# Editing a minibinder against a beetle thioredoxin domain

The starting design is an 83-residue, three-helix minibinder that lies across a thioredoxin domain-containing protein from Tenebrionidae, the darkling beetles.

Target sequence, possibly one domain of the protein: MDLLQGKCLLNKIKKLIPAEDAMRNKTIIIFFFGAMWCKSPDCKVILQKLKELHKENLRRNMGLEVIYVSSDTSLEDFDTFYKTHGGWFAVPFQDDLAELVVRYSLNTRKVSFSRQLRRVFGITNVPNLIVVKKNGEIITKAGRQEIVEKGLNVLVTWTD

Starting binder: SIFTEEEEEIIEKILEKLEEIIEEAKEELEEIKEKAQENGSWDFLDEMDEIYDNAEEKFFDDEGFSDEDRKLFKKYMEAARNQ

Computed backbone of the complex, before any changes:
């Protein structure tokens, strides 16, 4: 999948890692779309289920990796929420309004990486789980529903 | 200062307009977050994306700054970066 080409991801200690290195020996990507300001019970349930899933994935070496994609509008909210996650990667926070200054000076209109991902997958709400193969093939856009209904059994379903 | 008084005035106008546009967009974003919390629904992401696009469009297209003004602002940003 070319969406990650040339990109960096944050690891759990907030170090930037090339996406290529972060996905080394991984075959499946779980994109987790969320936000600190999402206070619905669904957001809490999905995060807890995803943490349990990821622990089992690592224990069994099943080759899945989680990438968090934030819809937060401040670095403080991004950091506060990401600290509660299960040790996976995240798209680095970009302040889309602050970046307007730089984009104007450079006469460029590129959207942030997180906005690109939301547009590509048609994300209109949070929380959402989009599960893809490393080559870009979509396994499911209904990961949110599947993880609630099937629990850890999604590891078998998503890795078929 | 490496800028003339006329150049500094243009730079200041750009900064003032940018701050105005950013502050308006921030207020709109906070309204969306409040609506989401009141409704118990987090399906406003398209509306948020529109706020970002509108802020960009206002500054790039609607404010009437020239290419010369933008190039001056680029020099300002480069000078600030070198401090």

All three binder helices meet a largely nonpolar patch formed by target L97, L100, V101 and Y104. Acidic residues on helix 2 pair with target arginines, while binder W42 and L45 reach the target loops around W37 and V126.

Every structure and outcome here comes from computer prediction, with no laboratory measurement. Each variant is built on the best design so far and compared with it. Edited positions always belong to the binder.

## Variant 1

In helix 2, L45 rests against target W37 and I123–N125, and Y52 against target D96, L97 and R115. What would you predict for binding with L45→Y and Y52→L?

Result: A large predicted decline. No reliable pose emerges, so the new contacts are unknown. Tyrosine may be too bulky at 45, but the two edits cannot be separated.

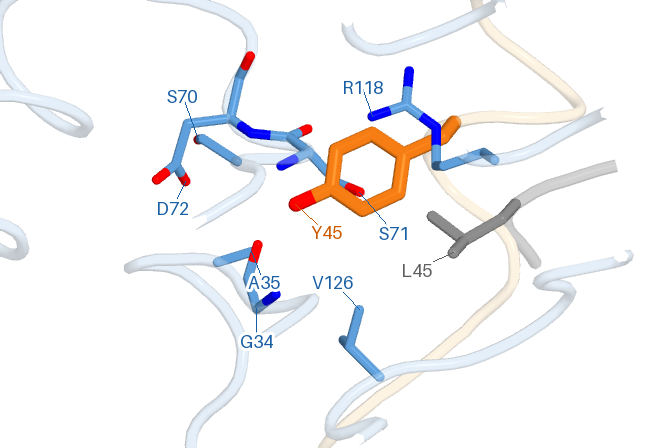
L45→Y, overlaid on the earlier pose near target S71, R118 and V126, with the old side chain gray, the new one orange and target residues blue. Dashes in these pictures mark polar contacts in a single prediction; the text goes by what most predictions agree on, which may be fewer bonds.

## Variant 2

A55 in helix 2 grazes target L97 and L100, and F73 in helix 3 covers target V101, Y104 and S105. How do A55→P and F73→I change predicted affinity?

Result: They probably lower it sharply. The binder shifts, bringing P55 to target Y104 and I73 to target L106. Proline may distort the helix, and isoleucine lacks the ring's broad surface.

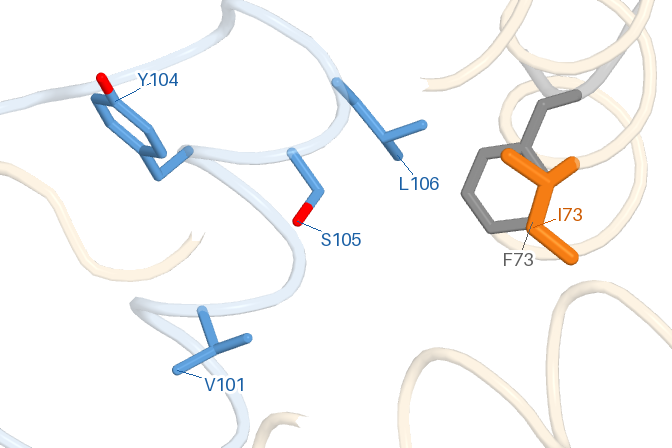
F73→I with target V101, Y104, S105 and L106.

## Variant 3

K26 in helix 1 skims target L97. Loop residue W42 lies on target W37–K39 and shares a backbone hydrogen bond with target V126. Do K26→R and W42→E push predicted affinity up or down?

Result: Up, and both edits are carried forward. R26 forms a salt bridge with target D95. E42 keeps the backbone bond, hydrogen-bonds to target S40 and pairs with target R144, despite the nearby negative charge of target D42. Either new polar anchor could explain the gain.

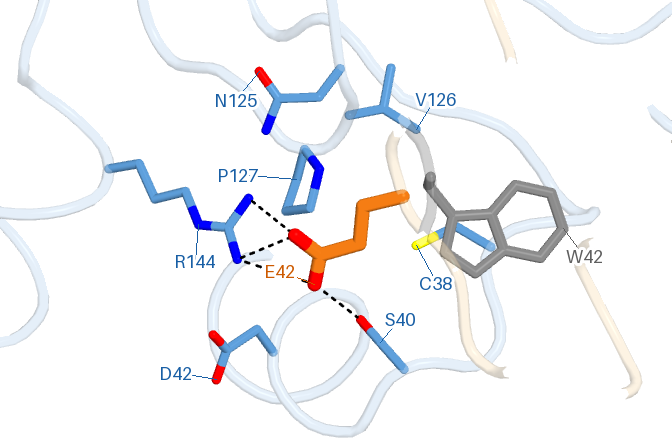
W42→E with target S40, D42, V126 and R144.

## Variant 4

Loop residue S41 brushes target W37, and Y52 lies against target D96, L97 and R115. Is modelled binding enhanced by S41→G with Y52→K?

Result: Yes, the model shows it enhanced, and both edits stay. K52 forms a salt bridge with target D96, which plausibly offsets its closeness to the positive target R118. G41 makes little contact but may ease the loop's turn.

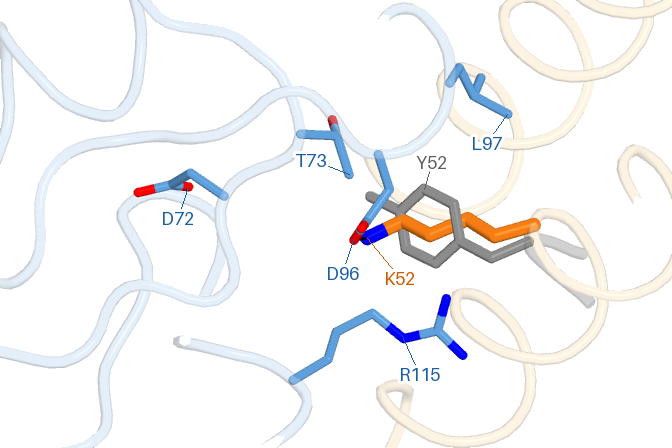
Y52→K with target D96, L97 and R115.

## Variant 5

Q37 in helix 1 touches target W37 and K39. In helix 2, M48 touches target W37, F59 touches target Y104, and E57 has no lasting partner. What happens to predicted binding with Q37→E, M48→I, E57→D and F59→I?

Result: It likely goes up, and all four join the best design so far. E37 keeps the same neighbours, I48 adds target T73, D57 pairs with target R109, and I59 adds target L100. Closer packing and the extra salt bridge may both contribute.

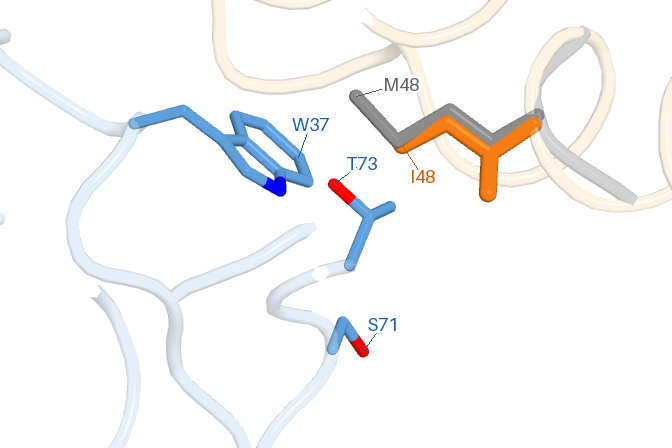
M48→I with target W37, S71 and T73.

## Variant 6

In helix 2, I48 contacts target W37 and T73, and F60 contacts target Y104, N107 and R109. If you tried I48→V and F60→K, what would you expect for binding?

Result: A steep predicted decline. The shorter V48 hardly reaches the target, and K60 finds no stable partner. Nonpolar packing is lost at both sites, and target R109 may repel the lysine.

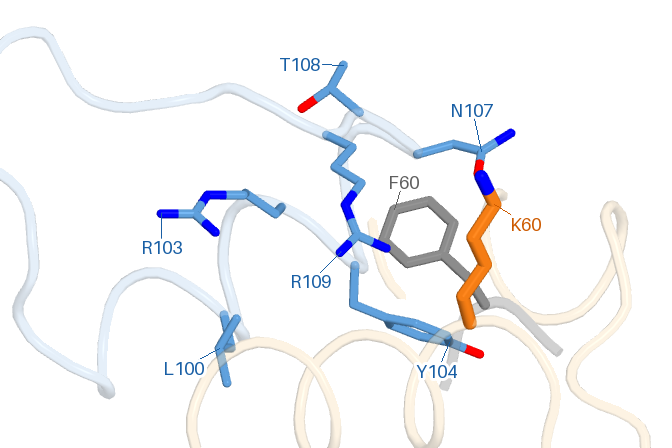
F60→K with target R103, Y104, N107 and R109.

## Variant 7

Binder E37 touches target W37 and K39, while E42 bonds with target S40, V126 and R144. How do E37→L and E42→D change predicted affinity?

Result: They probably leave it unchanged, and neither is adopted. L37 keeps the same neighbours, while binder D42 only touches target N125. The contacts do not explain why losing those bonds costs so little.

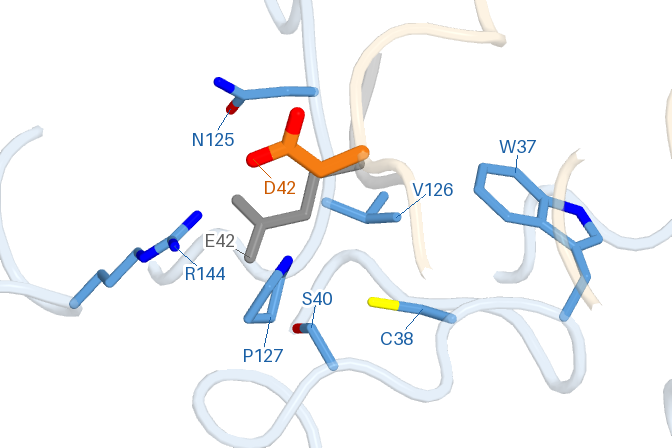
E42→D with target S40, N125, V126 and R144.

## Variant 8

R26 pairs with target D95. R70 in helix 3 lies along target Y104 and N107 and hydrogen-bonds to the backbone of target S105. Which way do R26→K and R70→V move predicted affinity?

Result: Down. K26 still touches target L97 but loses the salt bridge, and V70 only grazes target Y104. Arginine's reach and multiple hydrogen-bond donors may matter at either position.

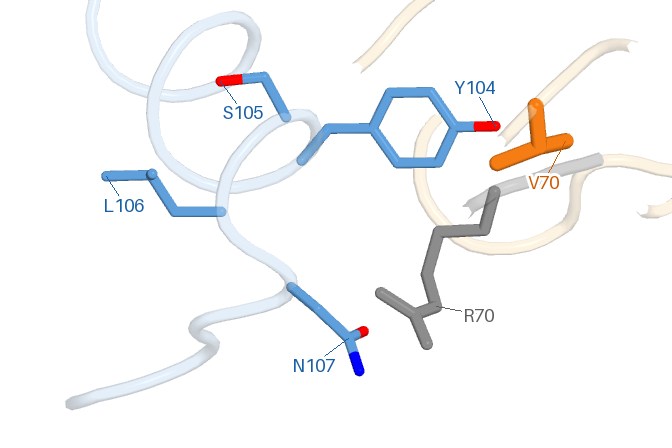
R70→V with target Y104, S105 and N107.

## Variant 9

Binder E37 touches target W37 and K39, E42 bonds with target S40, V126 and R144, L45 nestles among target W37, R118 and I123–V126, and R70 holds target Y104, S105 and N107. Is modelled binding enhanced by E37→M, E42→D, L45→Y and R70→V?

Result: No, it is greatly diminished in the model. Binder M37, D42 and V70 retain only target W37, S40 and Y104, respectively, and Y45 skims target T124 and N125. Since E42→D is tolerated in variant 7, the lost contacts at 45 and 70 are likelier causes.

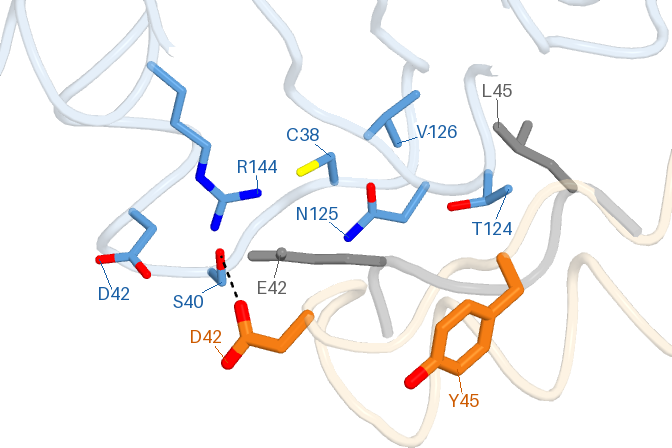
E42→D and L45→Y with target S40, T124, N125 and R144.

## Variant 10

L45 sits between the target loops, A55 grazes target L97 and L100, E56 touches target L100 and R109, and R70 bonds to target S105. What happens to predicted binding with L45→I, A55→F, E56→K and R70→K?

Result: It likely falls a long way. I45 loses target I123 and V126, K56 moves to target Y104, and K70 has no stable contact. F55 gains packing on target L97, L100 and V101, but may crowd out binder L18, which loses the latter two.

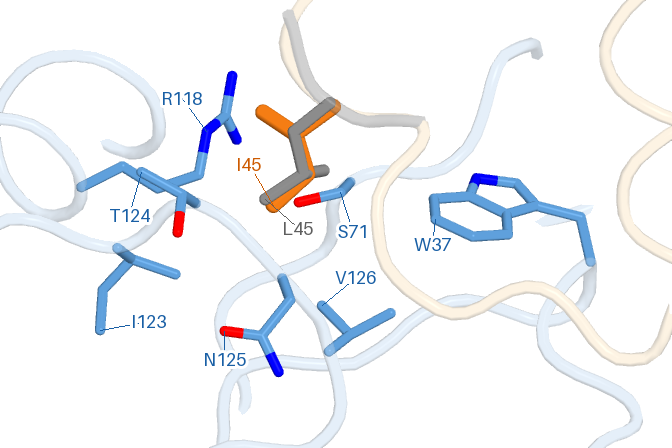
L45→I with target W37, R118 and I123–V126.

## Variant 11

I21 in helix 1 brushes target L100, and F73 covers target V101, Y104 and S105. What would you predict for binding with I21→M and F73→R?

Result: A large predicted decline. M21 makes no lasting contact, and R73 keeps only target Y104. A charged side chain probably suits this nonpolar patch poorly.

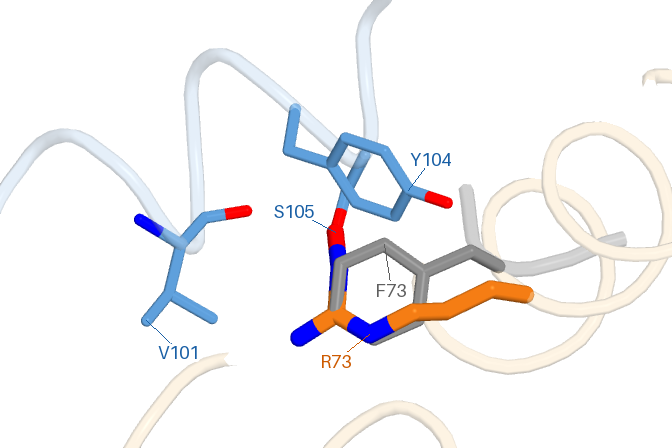
F73→R with target V101, Y104 and S105.

## Variant 12

E42 bonds with target S40, V126 and R144, and F60 lies on target Y104, N107 and R109. How do E42→Q and F60→M change predicted affinity?

Result: They probably leave it about the same, so the best design so far stands. Q42 keeps the backbone bond and hydrogen-bonds to target S40, D42 and R144. M60 lies on target R103, Y104 and R109. Apparently 42 needs no charge and 60 needs no ring.

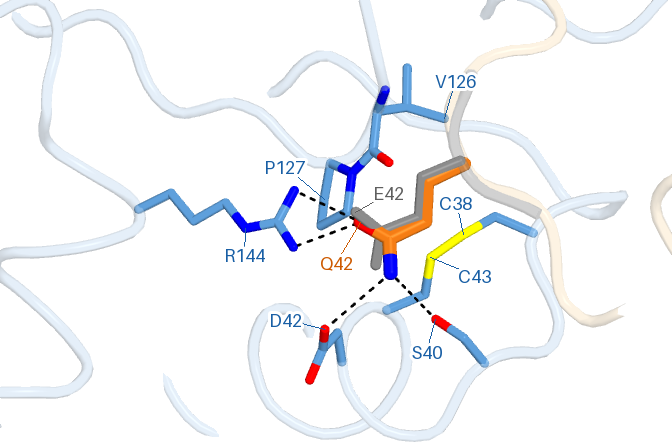
E42→Q with target S40, D42, V126 and R144.

## Variant 13

G41 lightly touches target W37 and C38, and L45 contacts target W37, R118 and I123–V126. Do G41→L and L45→P push predicted affinity up or down?

Result: Far down. L41 finds no partner, and P45 keeps only target T124 and N125. Besides losing packing, the edits restrict the backbone and may reshape the turn into helix 2.

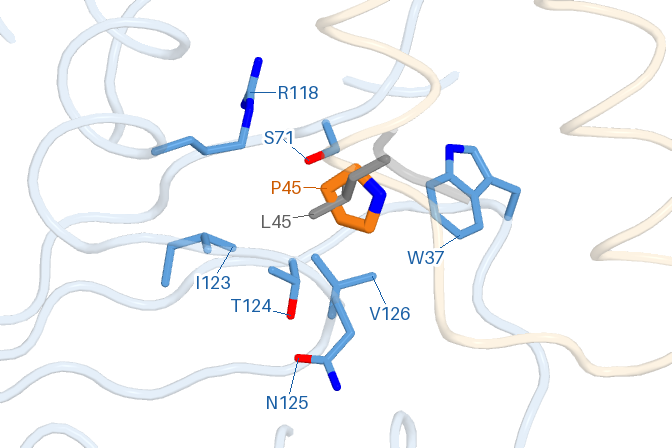
L45→P with target W37, R118 and I123–V126.

## Variant 14

In helix 1, I14 touches target Y104, L18 touches target L100 and V101, and E37 touches target W37 and K39. L45 sits between the target loops. Is modelled binding enhanced by I14→N, L18→M, E37→F and L45→R?

Result: No, the model shows it much diminished. N14 loses contact, M18 moves to target Y104, F37 keeps its neighbours, and R45 only brushes target T124 and N125. Polar replacements at two nonpolar contacts are a plausible cause.

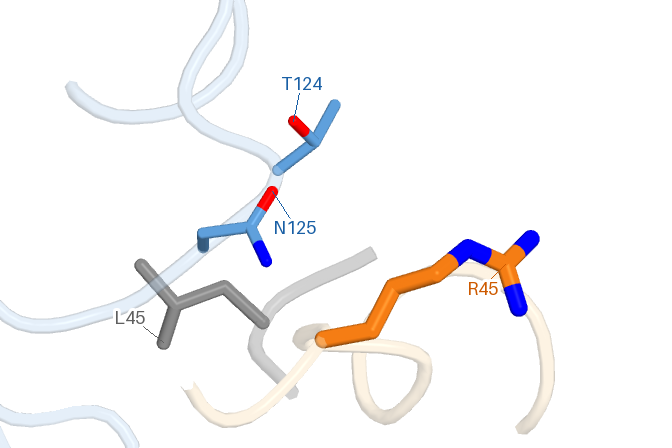
L45→R near target T124 and N125, with the old binder overlaid on the new pose.

## Variant 15

E42 pairs with target R144, I48 touches target W37 and T73, K52 pairs with target D96, and R70 bonds to target S105. What happens to predicted binding with E42→W, I48→M, K52→Y and R70→K?

Result: It likely drops sharply. W42 and Y52 still touch the target but form no salt bridges, M48 loses target T73, and K70 keeps only target Y104. Three edits restore starting residues, so they may undo earlier gains.

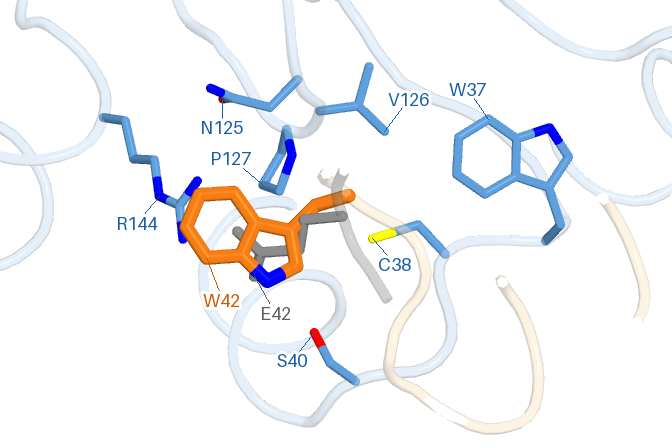
E42→W with target S40, N125, V126 and R144.

## Variant 16

In helix 2, D49 forms salt bridges with target R115 and R118, and D61 with target R109. If you tried D49→E and D61→Y, what would you expect for binding?

Result: A predicted decline. E49 keeps both salt bridges, whereas Y61 offers target R109 only a hydrogen bond. The missing charge at 61 is the likelier cause, though the longer E49 could contribute.

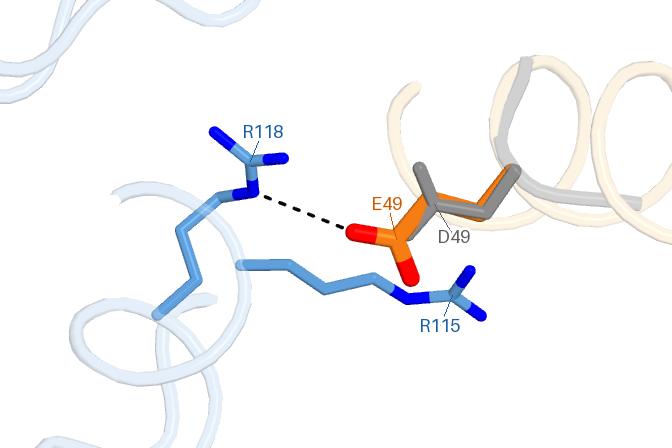
D49→E with target R115 and R118.

## The final design

The best design overall is variant 5, which carries K26→R, Q37→E, S41→G, W42→E, M48→I, Y52→K, E57→D and F59→I. It is predicted to bind far better than the starting design, with a confidently modelled interface.

Final binder: SIFTEEEEEIIEKILEKLEEIIEEAREELEEIKEKAEENGGEDFLDEIDEIKDNAEDKIFDDEGFSDEDRKLFKKYMEAARNQ

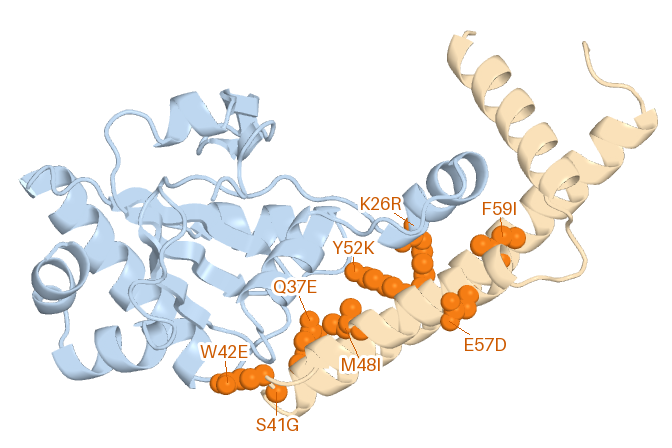
The final complex, with the target pale blue, the binder pale orange and side chains that differ from the start as orange spheres.

## What this target wants

Every variant combines edits, so single-position preferences are inferences. The predictions favor nonpolar binder residues over target L97, L100, V101 and Y104: I14, L18, I22, I59, F73, and phenylalanine or methionine at 60. By the target's W37 and I123–V126 loops, they favor binder L45 and I48. Every variant that replaces L45 fares far worse.

Around these patches, the predictions favor complementary charges. Binder R26 and K52 meet target D95 and D96, while acids at binder 49, 53, 57 and 61 face target R109, R115 and R118. Binder R70 reaches the target backbone at S105, and no variant with lysine or valine there matches it. Binder position 42 accepts glutamate, glutamine or aspartate, and 37 accepts glutamate or leucine.

The predictions argue against proline in helix 2, a bulky residue at 55, positive charge at 45, 60 or 73, and giving up the acid at 61.